The target is a MIP18 family-like domain-containing protein from Actinomycetes.

Target sequence: MSEYEEDRQDQVEAEEQNSATFEAPGAERPEQSEEDLAKASDVEEYMRDVIDPELGINVVDLGLVYDIYIINGNEAHIDMTLTSPACPLTDVIEDQARTAVVGNGITEKLSINWVWMPPWGPHMITEEGRAQLQALGFAV

Starting minibinder: SMDEIIALMEEILRIMQEEFDYFDERYGNGEGDPEELEEILYMLEMGYNQFFQKYIRIKAKRRRQ

In silico complex, binder last:
């Protein structure tokens, strides 16, 4: 299964961005300089140290990280989801993410915006994540 | 048993992928009403993703037991 998209493709592109980056009305994703993009790339790399507690696989390879952008040059904003909506898992993942990103000095602050749209599905899993799930016996 | 339930879920996922591929092929070939087929494909993708999420949770829980 690929990403779900509707026949309203110009609206679908807006919806995909909005479901990955949408916040309260009036909030906008800030423009990203080349320096911001480089920091966001570093944030993504260090987020590979953040492990989903149910699966034991990092959240980037599971496709749970939907967007990363930098605010004011010093804060990492991350849109992400979970394989399940359990409250205690968000705290564990946020603690790991803060250690991985702030604790290693990539940014001074980190915020996670938990989103449920688009719904997480198998097409979001990276090749490495798929290989690890298959080794654990999952049909992916 | 839960192992049997999980095996059924894996078979259902396979069937859902086959059904999606069937409708996707007809849509790509211009067969049928494109608006109806687009709606069907959307519903199948949404349902597949939700079922997949449930499958992942159930199997992960079983492996911890």
């Amino acid at each position: 299964m690929s990403e779900y998209e509707e026949d309203r493709q110009d609206q679908v592109e807006a919806e995909e961005q909005n479901s990955a980056t949408f916040e309260a009305p009036g909030a906008e994703r800030p423009e990203q300089s080349e320096e911001d993009l480089a920091k966001a790339s570093d944030v993504e790399e260090y987020m590979r140290d953040v492990i989903d507690p149910e699966l034991g696989i990092n959240v980037v390879d599971l496709g749970l990280v939907y967007d990363i952008y930098i605010i004011n040059g010093n804060e990492a904003h991350i849109d992400m989801t979970l394989t399940s909506p359990a409250c205690p898992l968000t705290d564990v993942i946020e603690d790991q993410a803060r250690t991985a990103v702030v604790g290693n000095g990539i940014t001074e602050k980190l915020s996670i915006n938990w989103v449920w749209m688009p719904p997480w599905g198998p097409h979001m899993i990276t090749e490495e994540g798929r290989a690890q799930l298959q080794a654990l016996g999952f049909a992916v | 048993s839960m192992d049997e339930i999980i095996a059924l879920m894996e078979e259902i996922l396979r069937i859902m992928q086959e059904e999606f591929d069937y409708f996707d092929e007809r849509y790509g070939n211009g067969e049928g009403d494109p608006e109806e087929l687009e709606e069907i494909l959307y519903m199948l993708e949404m349902g597949y993703n939700q079922f997949f999420q449930k499958y992942i949770r159930i199997k992960a829980k079983r492996r911890r037991q």

All structures and effects on binding described here come from computation, not from experiment.

For the R63V variant, we'd expect binding on par with the starting design's. R63, on the binder's second helix, lies against target L136 and F138 and hydrogen bonds to the L136 backbone. Valine keeps only the F138 contact, so the hydrogen bond appears dispensable. The starting design remains the best design so far.

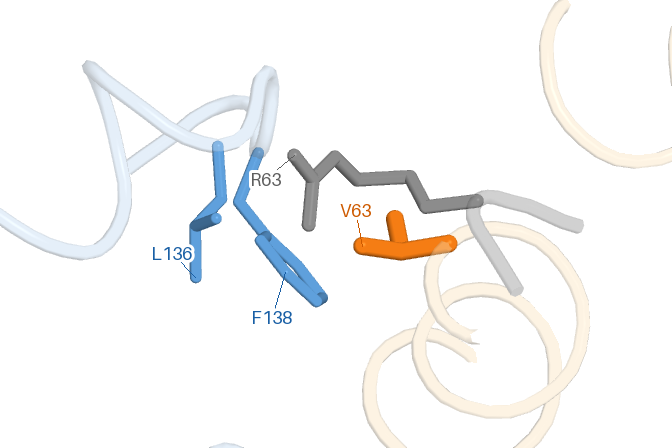
R63V beside target L136 and F138, with the old side chain gray, the new one orange and target residues blue. Only one of the repeated predictions is pictured each time, with dashes for its possible hydrogen bonds; the discussion ignores those that don't recur across predictions.

The E10Y form of the binder is predicted to grip the target far less tightly. E10 reaches from the first helix to rest on target A139. With tyrosine there, the complex has no reliable pose, perhaps because the ring is too bulky or the negative charge matters. Glutamate stays.

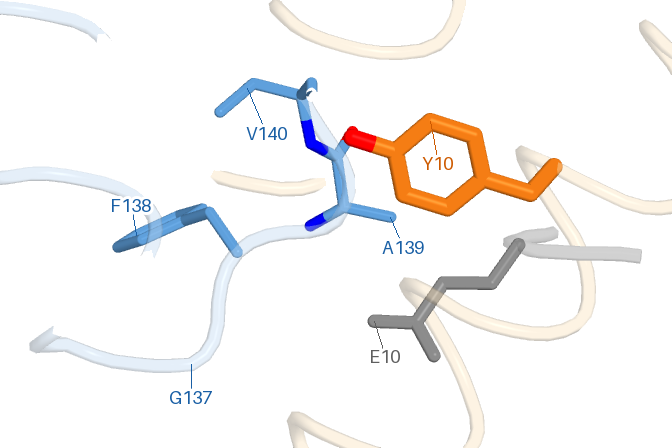
E10Y laid onto the earlier design's pose, with target G137, F138, A139 and V140.

E10D seems to diminish predicted affinity and is set aside. Aspartate keeps the charge but is one methylene shorter, and its placement is uncertain. Charge alone is apparently not enough, and I suspect that meeting target A139 takes glutamate's reach.

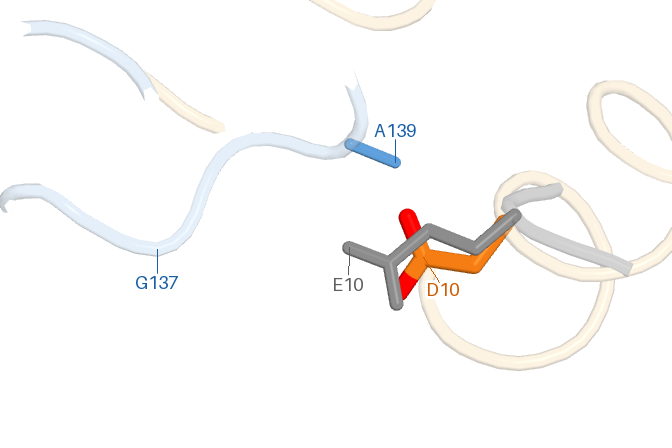
E10D near target G137 and A139.

Y55T is flagged for a computed loss of affinity and is dropped. The binder's Y55 leans on target F138 and hydrogen bonds to the backbone of A139. There is no dependable structure for the variant, but threonine is probably too short to do both jobs, despite having a hydroxyl of its own.

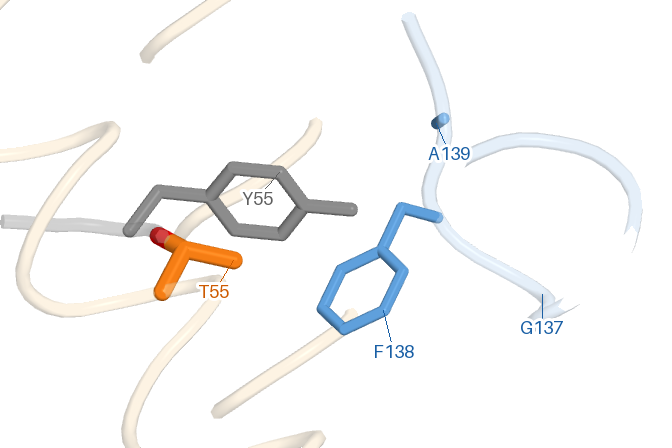
Y55T with target G137, F138 and A139.

The sequence containing Q53F and I56K is modelled as binding more loosely, and neither substitution is kept. Binder Q53 touches target W120 and hydrogen bonds to its backbone, while I56 sits among target L55, W120 and F138. Phenylalanine cannot make that bond, and lysine brings a charge to a greasy patch. Either could be responsible, and neither can be placed with confidence.

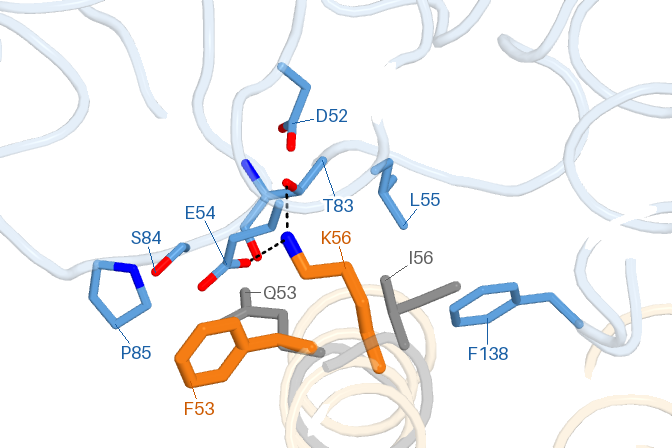
Q53F and I56K with target residues including E54, L55, T83 and F138.

With M46Y, we'd expect binding to match that of the best design so far. Tyrosine rests on target P119 just as methionine does, and binder I56 picks up target L133 without evident benefit. The proline seems content with either nonpolar surface, and M46 stays.

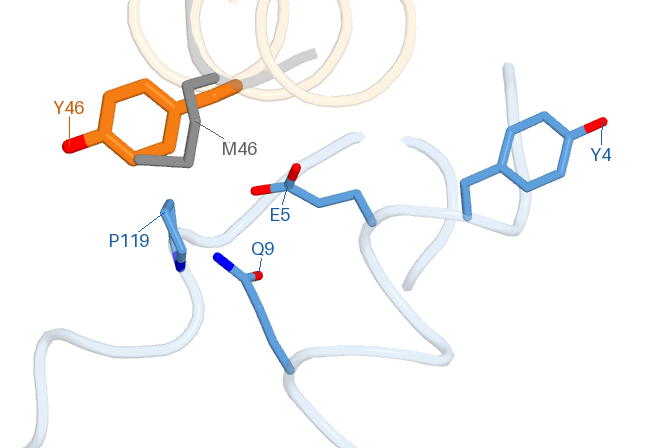
M46Y with target P119, Y4, E5 and Q9.

The F52P form has a far weaker predicted grip and is discarded. Binder F52 nestles against target W120, G121, P122, I125 and V140, whereas the proline variant finds no convincing pose. Proline removes the aromatic ring and, lacking a backbone NH, may also distort the second helix.

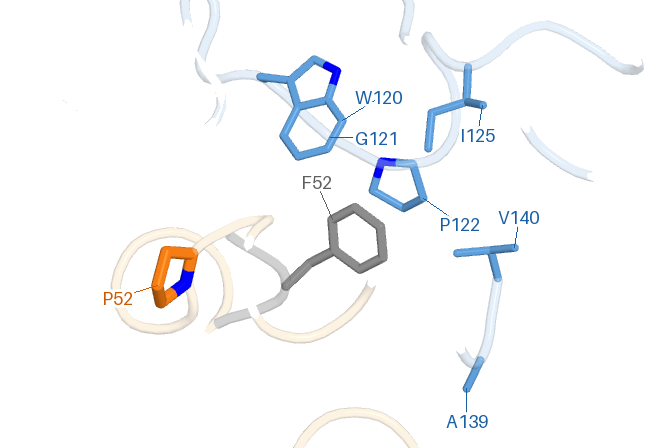
F52P laid onto the earlier design's pose, among target W120, G121, P122, I125 and V140.

Together, Y48I and K59W seem to cut modelled affinity sharply, so the pair is not carried forward. Binder Y48 covers target P122, and K59 runs along target F138 while hydrogen bonding to the G137 backbone. The new arrangement is uncertain. A rigid tryptophan may be unable to follow lysine's path to that backbone, but this variant cannot separate the two substitutions.

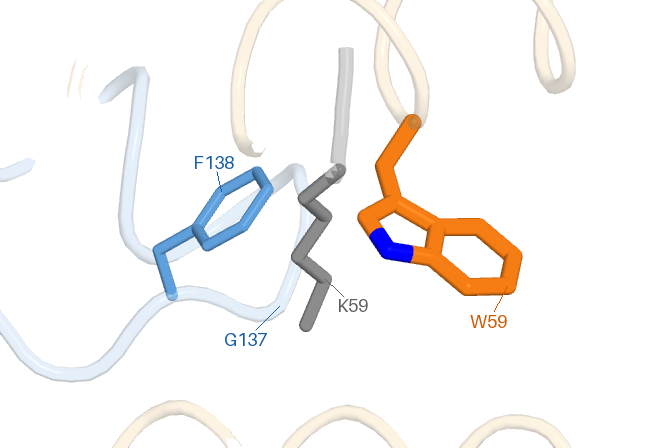
K59W beside target G137 and F138.

R57H is flagged for a predicted gain in affinity. Arginine lies against target T83 and S84, whereas histidine only grazes E54 and S84. A compact side chain may be easier to accommodate by these polar loops, though such light contacts don't really explain the gain. This variant becomes the best design so far.

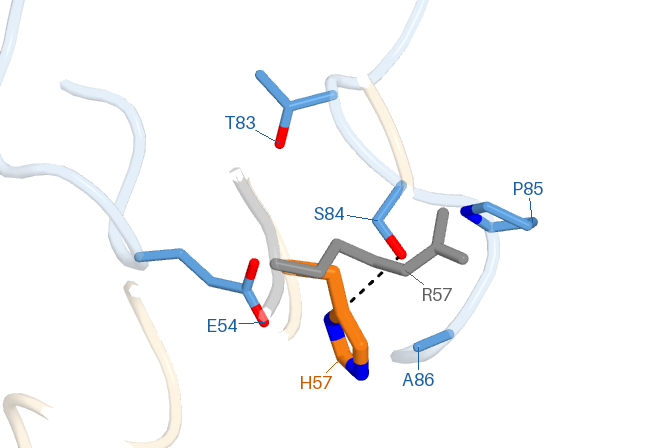
R57H with target E54, T83, S84, P85 and A86.

The sequence containing Q17R is computed to bind about as tightly as the best design so far. Neither side chain at this first-helix position makes lasting contact with the target. A salt bridge appears elsewhere, between binder R64 and target E54, but brings no clear advantage, and Q17 is retained.

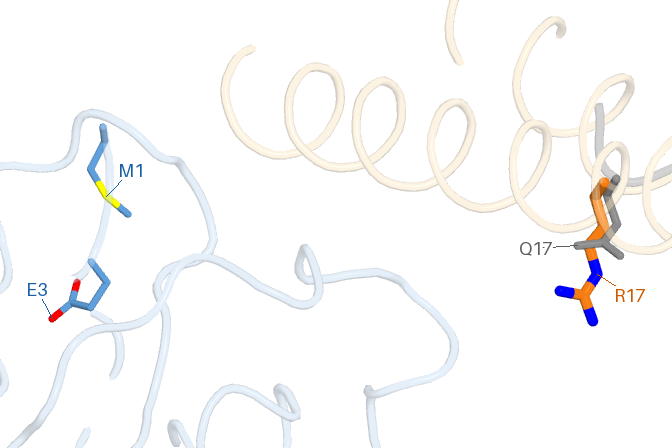
Q17R with target M1 and E3.

For the Q53H variant, we'd expect essentially unchanged binding. Histidine trades glutamine's hydrogen bond to the target W120 backbone for bonds to the backbone of L82 and T83, and it contacts T83, W116 and W120. Binder Q50 also meets target P119, and binder R64 again pairs with target E54. This site seems to offer a polar side chain alternative partners of similar worth, and Q53 stays.

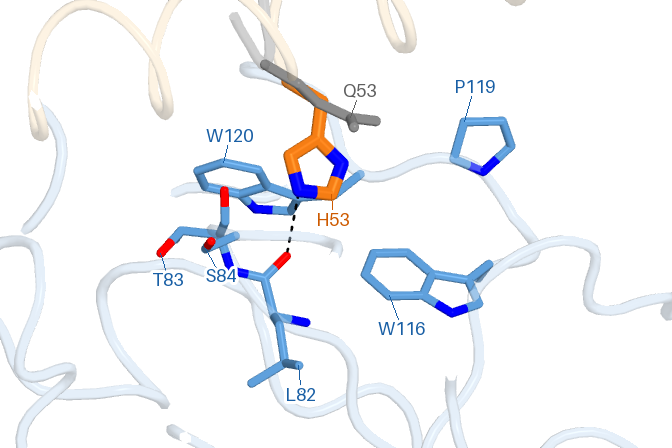
Q53H among target L82, T83, S84, W116, P119 and W120.

The Q50L form is predicted to grip the target more tightly. Glutamine has no persistent contact here, while leucine brushes target P119. The salt bridge from binder R64 to target E54 also forms, but it has appeared before without helping. More plausibly, leucine supplies a nonpolar neighbor for the proline or steadies the helix. Q50L joins R57H in the best design so far.

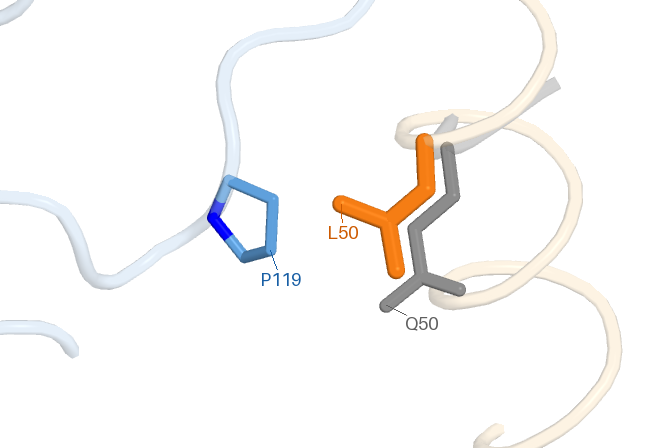
Q50L next to target P119.

Combining Y48I with R63L seems to enhance computed affinity. Isoleucine preserves the contact with target P122, and leucine keeps target F138 while giving up L136 and its backbone hydrogen bond. Elsewhere, binder L50 settles onto target P119 and binder A60 onto target E54, as the R64 salt bridge disappears. Closer nonpolar packing may outweigh the lost polar bonds, although neither substitution can be credited alone. Both are carried forward. Since Y48I is tolerated here, K59W looks the likelier cause of the earlier pair's loss, though the background differs.

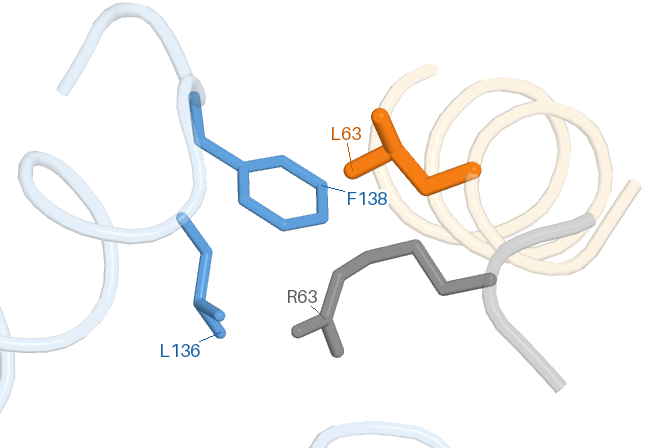
R63L beside target L136 and F138.

Y27R registers as making little difference to predicted affinity. Neither tyrosine nor arginine engages the target consistently from this spot on the first helix, which fits the indifference to so large a chemical change. The best design so far keeps Y27.

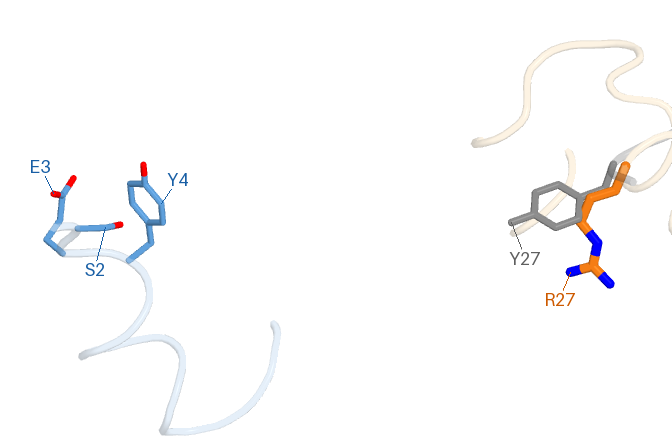
Y27R with target S2, E3 and Y4.

The sequence containing F52K is expected to bind far more loosely and is rejected. Phenylalanine's seat on target W120, G121, P122, I125 and V140 is largely hydrophobic, and no trustworthy pose emerges with lysine. A flexible chain is probably a poor stand-in for the flat ring, and its charge would be costly to bury.

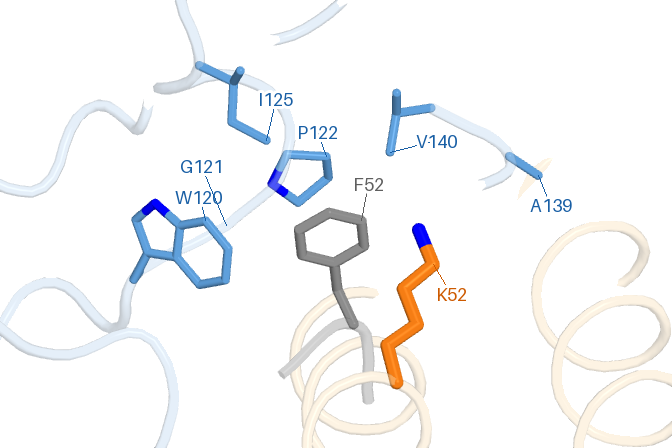
F52K laid onto the earlier design's pose, with target W120, G121, P122, I125 and V140.

For E10R, we'd expect much weaker binding than with the best design so far. Glutamate's contact with target A139 gives way to an ill-defined complex. Arginine has ample reach, so its reversed charge or greater bulk is the more likely problem. E10 remains.

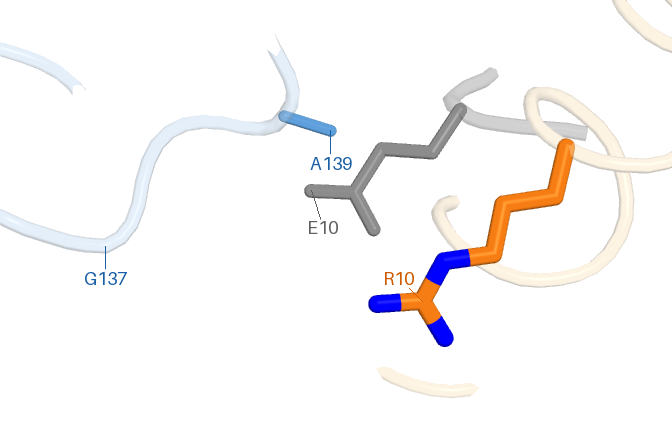
E10R laid onto the earlier design's pose, near target G137 and A139.

F52N seems to diminish modelled affinity greatly and is not kept. Asparagine is small and polar, unlikely to cover the surface that phenylalanine spans between target W120 and V140, and the binder's position becomes uncertain. Because asparagine is neutral and keeps its backbone NH, loss of the large hydrophobic ring is the simplest explanation shared with proline and lysine.

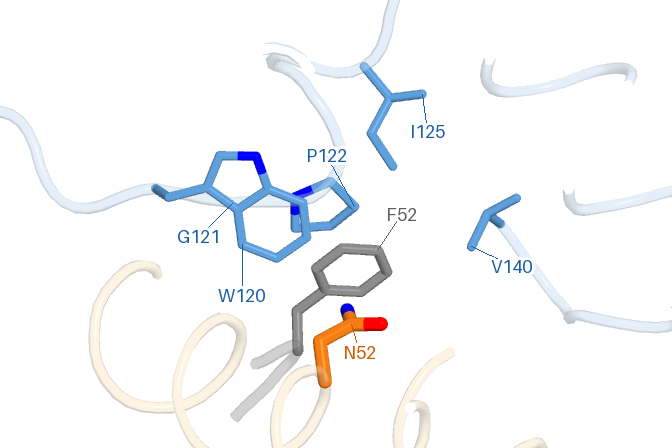
F52N among target W120, G121, P122, I125 and V140.

E10K is flagged for a large predicted loss of affinity and is left behind. Where glutamate rests on target A139, lysine yields no secure pose. Taken with tyrosine, aspartate and arginine, this suggests that both glutamate's length and its charge matter, although a contact with alanine does not explain a preference for an acid.

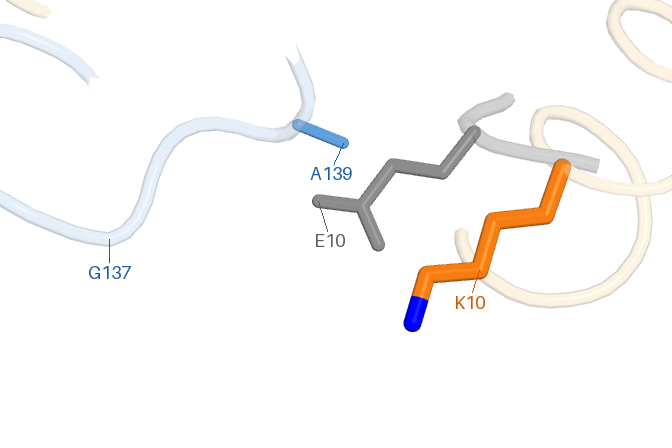
E10K laid onto the earlier design's pose, near target G137 and A139.

The best design overall carries Y48I, Q50L, R57H and R63L. It is predicted to bind far better than the starting design, and its interface is modelled with confidence.

Final sequence: SMDEIIALMEEILRIMQEEFDYFDERYGNGEGDPEELEEILYMLEMGINLFFQKYIHIKAKRLRQ

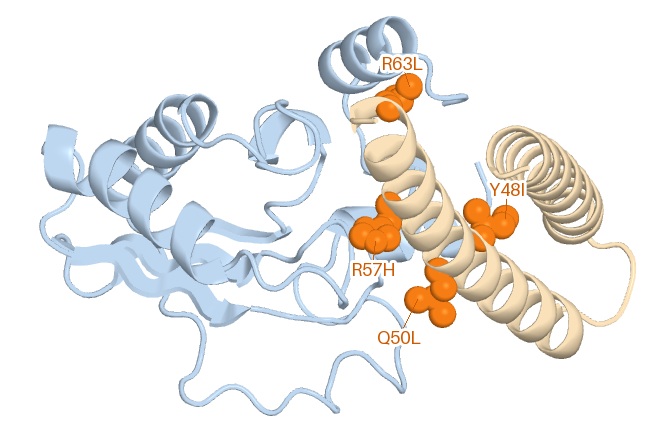
The final complex, with the target pale blue, the binder pale orange and the side chains of I48, L50, H57 and L63 as orange spheres.

Against this target, the predictions favor a helix that lays hydrophobic side chains across the stretches around target W120 and F138, with hydrogen bonds to the backbone alongside. At the center, binder position 52 wants phenylalanine, supported by I56 against target L55, W120 and F138. Binder Y55 and K59 have the reach both to lie on target F138 and to bond to the neighboring backbone. In the final model, binder N49 and Q53 bond to the backbone of target P119 and W120, respectively, and binder H57 bonds to target E54. Histidine serves about as well as glutamine at 53. From the first helix, position 10 prefers glutamate to every replacement tried.

Around that center, the predictions favor aliphatic residues on the binder: leucine at 50 against target P119 and, as a pair, isoleucine at 48 on target P122 and leucine at 63 on target F138. Binder position 46 accepts methionine or tyrosine, while 17 and 27 tolerate arginine. The changes to avoid are proline or polar residues at 52, a shorter, aromatic or positive side chain at 10, and shortening 55 to threonine. Phenylalanine at 53, lysine at 56 and tryptophan at 59 are also suspect, though each is seen only alongside another substitution.